Interviewer: How does a small protein hold on to a site that combines an exposed strand, greasy helix surfaces and many acidic side chains?

Designer: It has to satisfy backbone hydrogen bonds, cover nonpolar surface and accommodate charge, all with one fold. Here the target is an HK97 gp10 family phage protein, and its partner is a 68-residue minibinder. The structures and binding effects are a prediction model's guesses, presumably sensible but not measured.

Interviewer: The target sequence is: MADFTIKGMEELNSDILEAAQHYPKEVEKHLKKTGDVLKKKAIEKSPDSGTNHKRKLSKSWKSEIEGMTVDSLEYQLRNTSPHYHLVERGHKMVTRKGRTIGFVQGRHFFEKACDEFESSDEVGQEMERFVTEIQRKIAHD

The starting binder, our first parent sequence, is: VSDRDRNIARIRLASEERAREAARRKVRREARERGLRLSRRERREAVEEIYLEILAPGAVLEFPGDPQ

Backbone model:
Amino acid sequence: MADFTIKGMEELNSDILEAAQHYPKEVEKHLKKTGDVLKKKAIEKSPDSGTNHKRKLSKSWKSEIEGMTVDSLEYQLRNTSPHYHLVERGHKMVTRKGRTIGFVQGRHFFEKACDEFESSDEVGQEMERFVTEIQRKIAHD
Amino acid sequence: VSDRDRNIARIRLASEERAREAARRKVRREARERGLRLSRRERREAVEEIYLEILAPGAVLEFPGDPQ
């Protein structure tokens, strides 16, 4: 029973992924819905305190989908804030003369959002929706 | 992957090639972080397990600044 279940799941995913090659609009929808889960978590993890320019890290996330074929379709999520790298990775505190006086530790907020995304129920639920929809399209085509 | 892509995440439809490459990277990273020396067989088994986990969602996330 366990061996069949594991093997059956692998074969189902492969068959669905191959069939999805024929439905680029549905793949695009799947990537958008999946990527928007990541975007939501990235926004939630963004530290907004301490920004002096009133443009918050949580409001700097931009997403887009590029590509024309199923193989080239890609959801991209980018933070456009010039402060992103300093906050995510940390930075040296320096004087106006360039002397290092300390370090600000990185918050790694995007890394944490990605970790939560990969283990999230929302991604699993979207995969189930996608599989169901591809199966429905196969049955009607 | 360039340094310019460190502030970006990409999500693509899974494929066997993409999932296996991601699994190999994850196994190498975790072994390095834990100081583990895996035999070729142990590495192959770990890669296969992680590969199946990556295929299950049907989409592969590529992190900005992923090791190798």
């Amino acid at each position: 029973m366990a061996d069949f279940t594991i093997k059956g799941m692998e074969e189902l995913n492969s068959d669905i992924l191959e069939a999805a090659q024929h439905y680029p609009k549905e793949v695009e929808k799947h990537l958008k819905k999946t990527g928007d889960v990541l975007k939501k978590k990235a926004i939630e993890k963004s530290p907004d305190s301490g920004t002096n320019h009133k443009r918050k890290l949580s409001k700097s996330w931009k997403s887009e989908i590029e590509g024309m074929t199923v193989d080239s379709l890609e959801y991209q999520l980018r933070n456009t804030s010039p402060h992103y790298h300093l906050v995510e990775r940390g930075h040296k505190m320096v004087t106006r003369k360039g002397r290092t006086i300390g370090f600000v530790q990185g918050r790694h907020f995007f890394e944490k959002a990605c970790d939560e995304f990969e283990s999230s129920d929302e991604v699993g639920q979207e995969m189930e929706r996608f599989v169901t929809e591809i199966q429905r399209k196969i049955a009607h085509d | 992957v360039s340094d310019r892509d460190r502030n970006i995440a990409r999500i693509r439809l899974a494929s066997e090639e993409r999932a296996r490459e991601a699994a190999r990277r994850k196994v190498r990273r975790e072994a390095r972080e834990r100081g583990l020396r895996l035999s070729r067989r142990e590495r192959r088994e770990a890669v296969e397990e992680i590969y199946l986990e990556i295929l299950a969602p049907g989409a592969v996330l590529e992190f900005p600044g992923d090791p190798q």

What do the binder mutations Ile8Asp and Ala59His do together?

Designer: Ile8 rests against the target's Gln76 and Arg78, while Ala59 grazes its His30, Leu31 and Thr34. This mutant is predicted to bind worse. It has no reliable pose, so lost nonpolar contact and crowding by histidine are only possibilities.

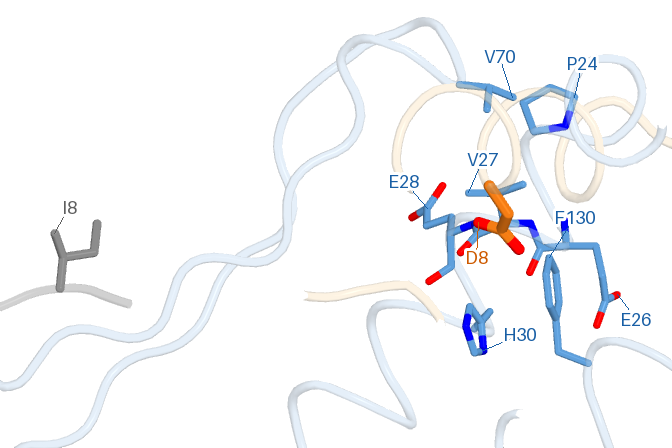
Ile8Asp overlaid on the parent pose, with the old side chain gray, the new one orange, and target residues including Glu26, Val27 and His30 blue. In every panel, a dashed line is a polar contact in that particular model; some don't hold up in repeat predictions, and the text doesn't count them.

Interviewer: What about Ala14Lys?

Designer: Ala14 sits in a loop, just brushing the target's Leu17. Predicted binding is about the same. Lysine also only brushes Leu17, so its length and charge seem to go unused.

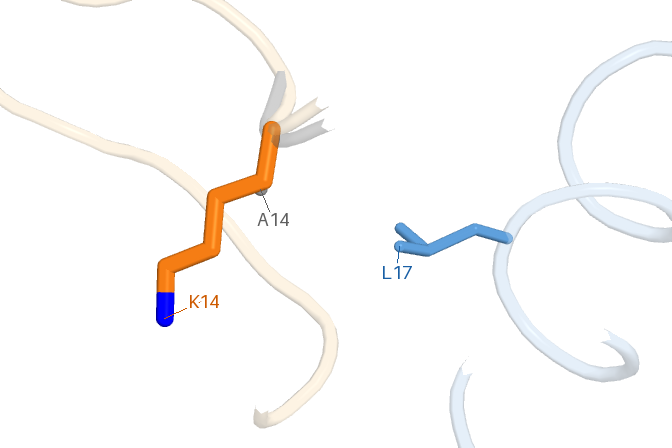
Ala14Lys beside target Leu17.

Interviewer: And Asn7Asp with Ala9Ser?

Designer: Asn7 hydrogen-bonds to the target's Asn79 and touches its Tyr84 and His85. Ala9, in the binder's first strand, pairs backbones with target Leu77 and contacts Phe110. The modelled interaction gets weaker, with no dependable placement. Either the new charge or a hydroxyl beside Phe110 could be responsible.

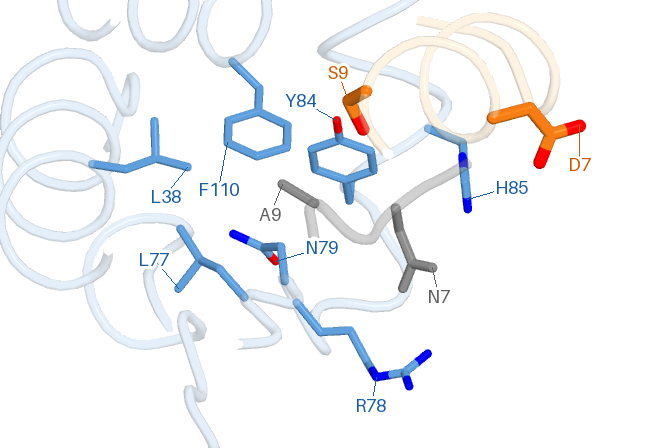
Asn7Asp and Ala9Ser overlaid on the parent pose, with target Leu77, Asn79 and Phe110.

Interviewer: How does Arg6His with Arg12Phe fare?

Designer: Arg6 skims the target's Tyr84 and His85, and Arg12 forms a salt bridge with its Glu74. Binding is predicted to be worse. Phenylalanine cannot make that bridge, which may matter, but the pose is uncertain and histidine could contribute.

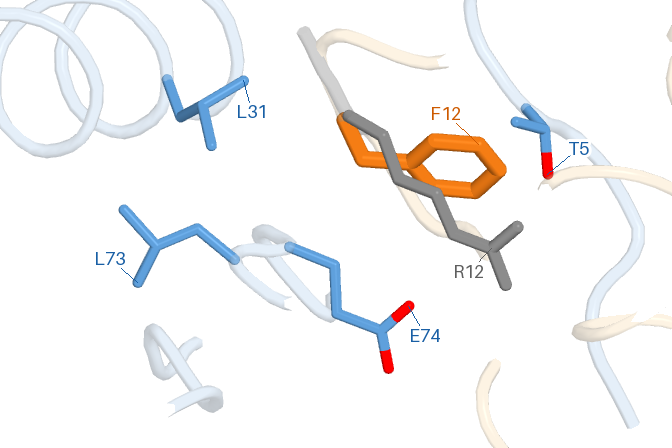
Arg12Phe with target Leu73 and Glu74.

Interviewer: What happens with Ala59Val and Phe63Tyr?

Designer: Ala59, on the second strand, scarcely reaches the target helix carrying Thr34, and loop residue Phe63 lies against target Cys114. The modelled interaction gets much stronger, and this mutant becomes the parent sequence. Val59 meets the target's Thr34 and Phe117, while Tyr63 contacts its Phe110, Glu111 and Cys114 and hydrogen-bonds to Glu88. Binder Lys26 also gains a salt bridge to target Glu118, although Asn7 loses its bonds to Asn79. Fuller packing and the added hydroxyl plausibly help, but their shares cannot be separated.

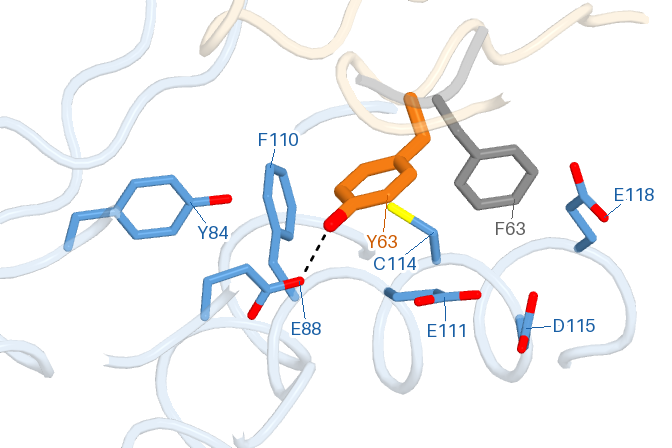
Phe63Tyr with target Glu88, Phe110, Glu111 and Cys114.

Interviewer: And Arg6Leu?

Designer: In this parent, Arg6 lies near another positive charge, the target's Arg89. The modelled interaction hardly changes. Leucine only grazes target Tyr84 and Arg89, which suggests the repulsion costs little.

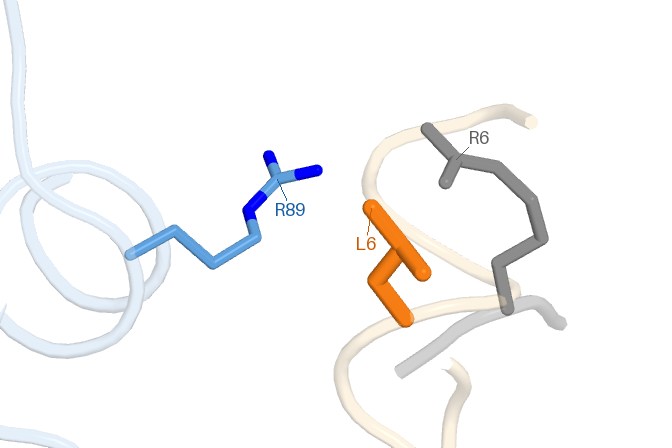
Arg6Leu beside target Arg89.

Interviewer: What does Leu52Phe do?

Designer: Leu52, on the second helix, leans on the target's Glu10. Predicted binding holds level. Phenylalanine makes the same contact, apparently finding no further use for its ring.

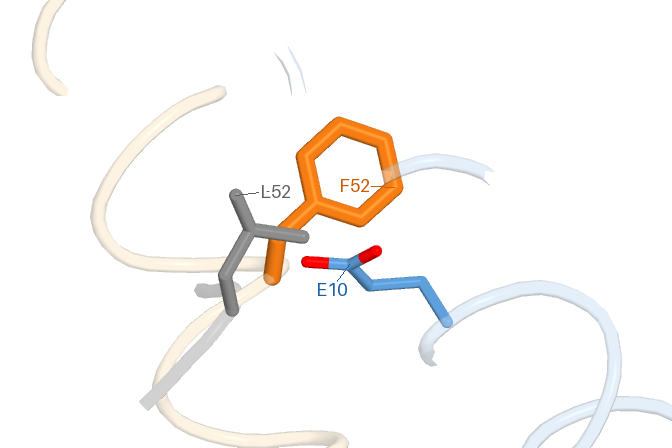
Leu52Phe beside target Glu10.

Interviewer: How about Ile8Val with Ile11Asn?

Designer: Ile8 touches the target's Gln76 and Arg78. Ile11, on the first strand, nestles among target Leu38, Tyr75 and Phe117 and pairs backbones with Tyr75. The mutant is predicted to bind far worse, and no trustworthy pose emerges. A polar amide in that greasy patch is a likely cause, though shortening Ile8 may add to it.

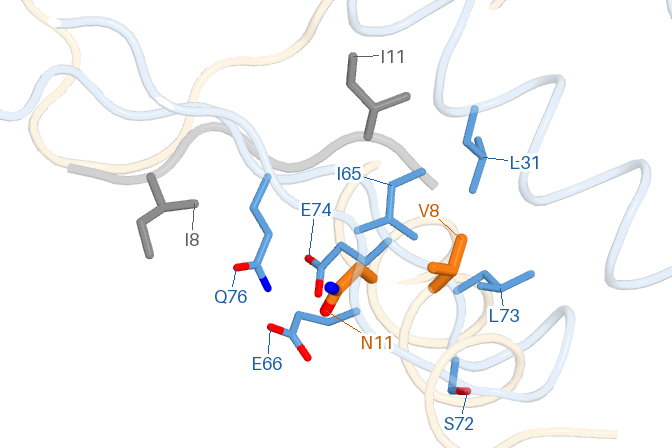
Ile8Val and Ile11Asn overlaid on the parent pose, with target Leu31, Leu73, Glu74 and Gln76.

Interviewer: And Pro57Ser?

Designer: Pro57 ends the second helix, lightly touching the target's His30, Glu118, Val123 and Met127. The modelled interaction gets stronger, so serine joins the parent sequence. It only skims Val123 and Met127, while binder Glu16 gains a hydrogen bond to target Ser14. Serine's own contacts don't explain the gain; removing proline's rigid ring may let the binder settle differently.

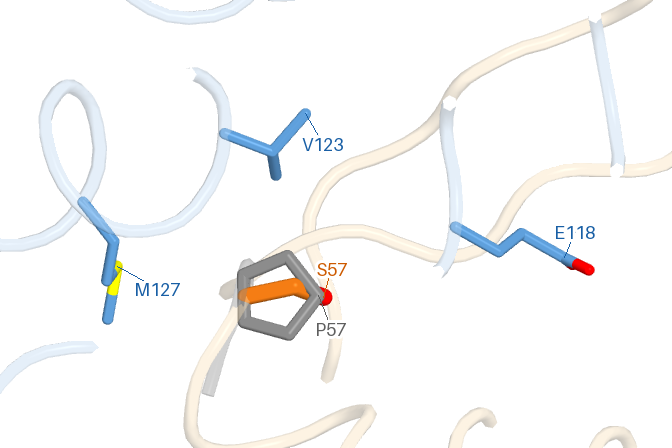
Pro57Ser with target Glu118, Val123 and Met127.

Interviewer: What about Asn7Ala?

Designer: Asn7 now rests on the target's Tyr84. The mutant is predicted to bind about as well. Alanine makes only glancing contacts, but neighbouring Ile8 gains a backbone hydrogen bond to target Leu77, so the loop may compensate by shifting.

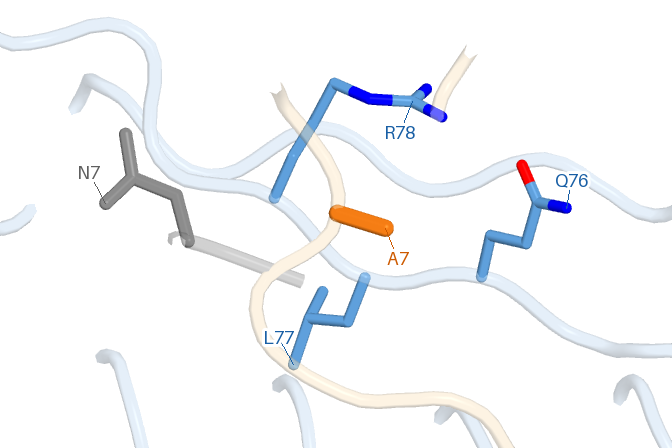
Asn7Ala, with the parent overlaid on the mutant pose, beside target Gln76, Leu77 and Arg78.

Interviewer: What comes of Arg4Thr with Gly58Glu?

Designer: Both are in loops, Arg4 near the target's like-charged Arg78 and Gly58 just reaching its Leu17 and Met127. Here the modelled interaction weakens. Thr4 has no lasting contact, Glu58 presses against target Leu17, Met127 and Phe130, and hydrogen bonds to target Asn13 and Ser14 disappear. A carboxylate among nonpolar side chains is probably costly, though neither mutation is seen alone.

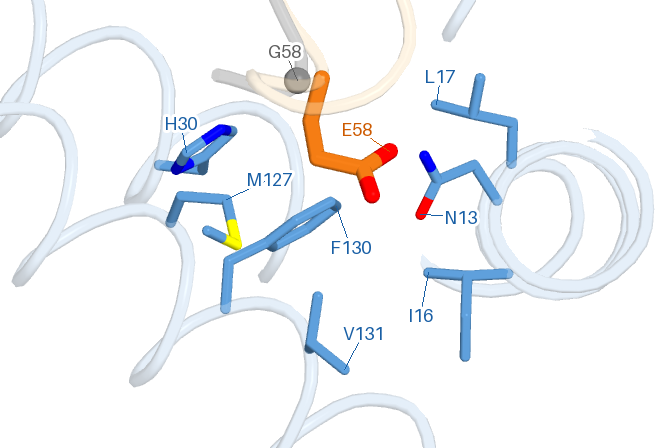
Gly58Glu with target Leu17, Met127 and Phe130.

Interviewer: And Glu16Arg with Glu33Arg?

Designer: Both lie on the first helix. Glu16 hydrogen-bonds to the target's Ser14, and Glu33 sits near its Glu111. This mutant is predicted to bind better and becomes the parent sequence. Arg16 keeps the Ser14 bond and adds a salt bridge to target Glu10, while Arg33 bridges to target Glu111 and Asp115. Matching these acidic patches probably explains the pair's advantage.

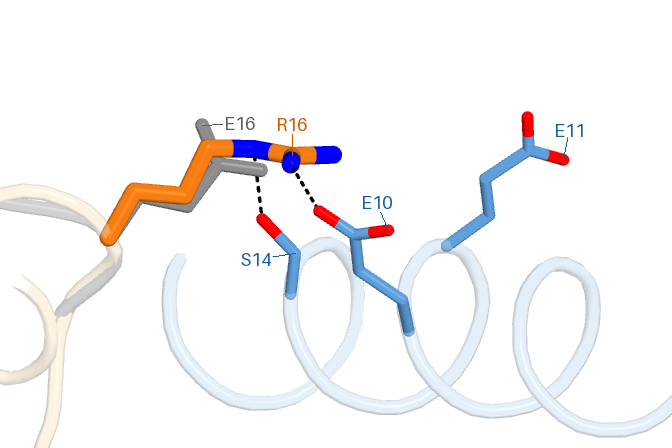
Glu16Arg with target Glu10, Glu11 and Ser14.

Interviewer: How do Ala14Pro and Ser57Thr compare?

Designer: Ala14 has marginal contact with the target's Leu17, as Ser57 does with its Val123 and Met127. Predicted binding is essentially unchanged. Pro14's backbone hydrogen-bonds to target Asn13, and threonine sits much as serine does. Contacts gained and lost elsewhere may cancel.

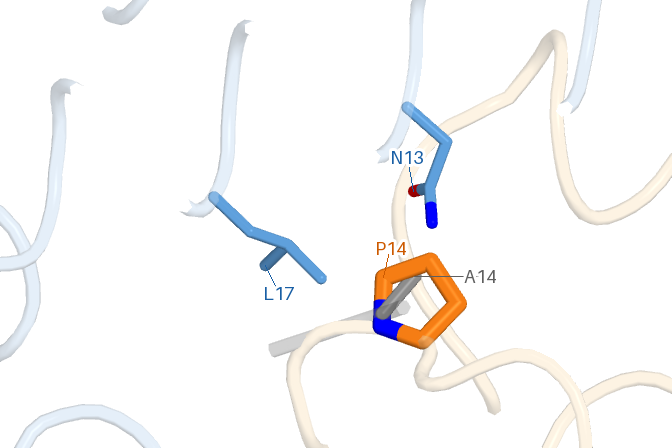
Ala14Pro with target Asn13 and Leu17.

Interviewer: What if Ser57Thr comes with Tyr51Ala?

Designer: Ser57 is at the fringe, whereas Tyr51, on the second helix, touches and hydrogen-bonds to the target's Glu10. The modelled interaction stays about as strong. Ala51 makes no stable contact and Thr57 remains peripheral. The tyrosine seems dispensable, perhaps because binder Arg16 also engages Glu10.

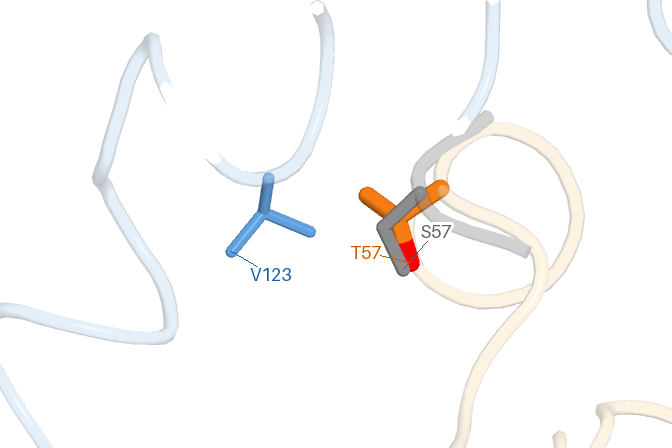
Ser57Thr beside target Val123.

Interviewer: And Arg33Tyr with Leu55Ser?

Designer: Arg33 bridges to the target's Glu111 and Asp115. Leu55, on the second helix, touches target Glu10 and bonds through its backbone to Asn13. The prediction is worse binding. Ser55 keeps both contacts, but Tyr33 finds no steady partner. That points toward the lost salt bridges, without clearing the serine.

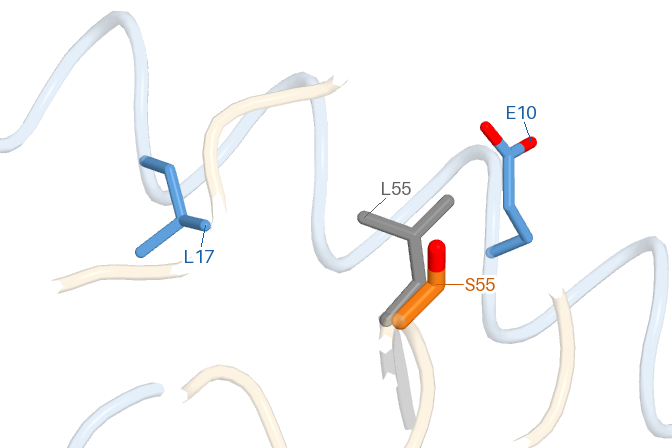
Leu55Ser with target Glu10 and Leu17.

Interviewer: What about Asp3Glu with Leu61Gly?

Designer: Loop residue Asp3 brushes the target's His85, while Leu61, on the second strand, covers its Cys114, Phe117 and Glu118. The modelled interaction gets weaker. Glu3 approaches the negative target Glu64, and Gly61 holds no contact. Lost packing and a floppier strand are plausible causes, possibly alongside repulsion.

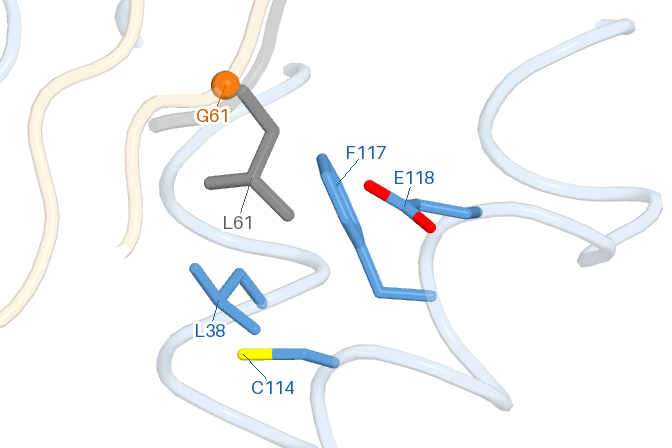
Leu61Gly with target Leu38, Cys114, Phe117 and Glu118.

Interviewer: Which design ranks highest overall?

Designer: The one carrying Glu16Arg, Glu33Arg, Pro57Ser, Ala59Val and Phe63Tyr. It is predicted to bind far better than the start, with a confidently modelled interface.

Its sequence is: VSDRDRNIARIRLASRERAREAARRKVRREARRRGLRLSRRERREAVEEIYLEILASGVVLEYPGDPQ

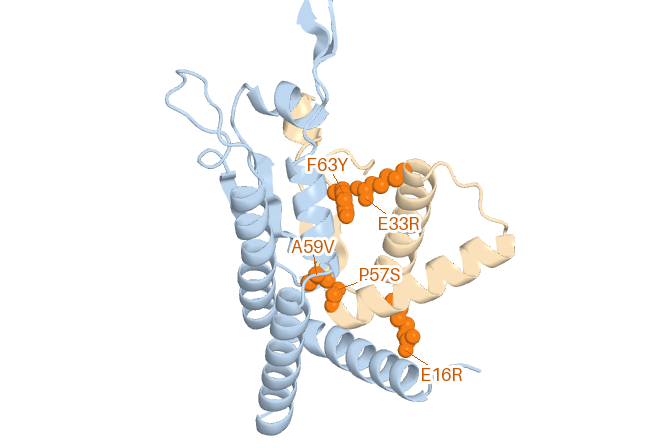
The whole complex, with the target pale blue, the binder pale orange, and side chains that differ from the start as orange spheres.

Interviewer: So what does this target want from a binder?

Designer: The predictions favor a strand whose Ala9 and Ile11 pair with the target's Leu77 and Tyr75, with Leu13 on nonpolar surface and Arg10 and Arg12 beside target Glu74. They favor hydrophobic Val59 and Leu61 joining Ile11 around target Phe117, and Tyr63 over Cys114, where in the final model it hydrogen-bonds to the target's Asp115 and Glu118. Around that core, they prefer positive side chains at binder positions 16, 26 and 33 facing the acidic helices, and serine or threonine over proline at 57.

Binder positions 14, 51 and 52 look tolerant. The warnings come from paired mutations and are less certain, but the predictions discourage polar side chains at 9 and 11, acids at 7, 8 and 58, aromatic replacements for Arg12 or Arg33, and stripping away the side chain of Leu61.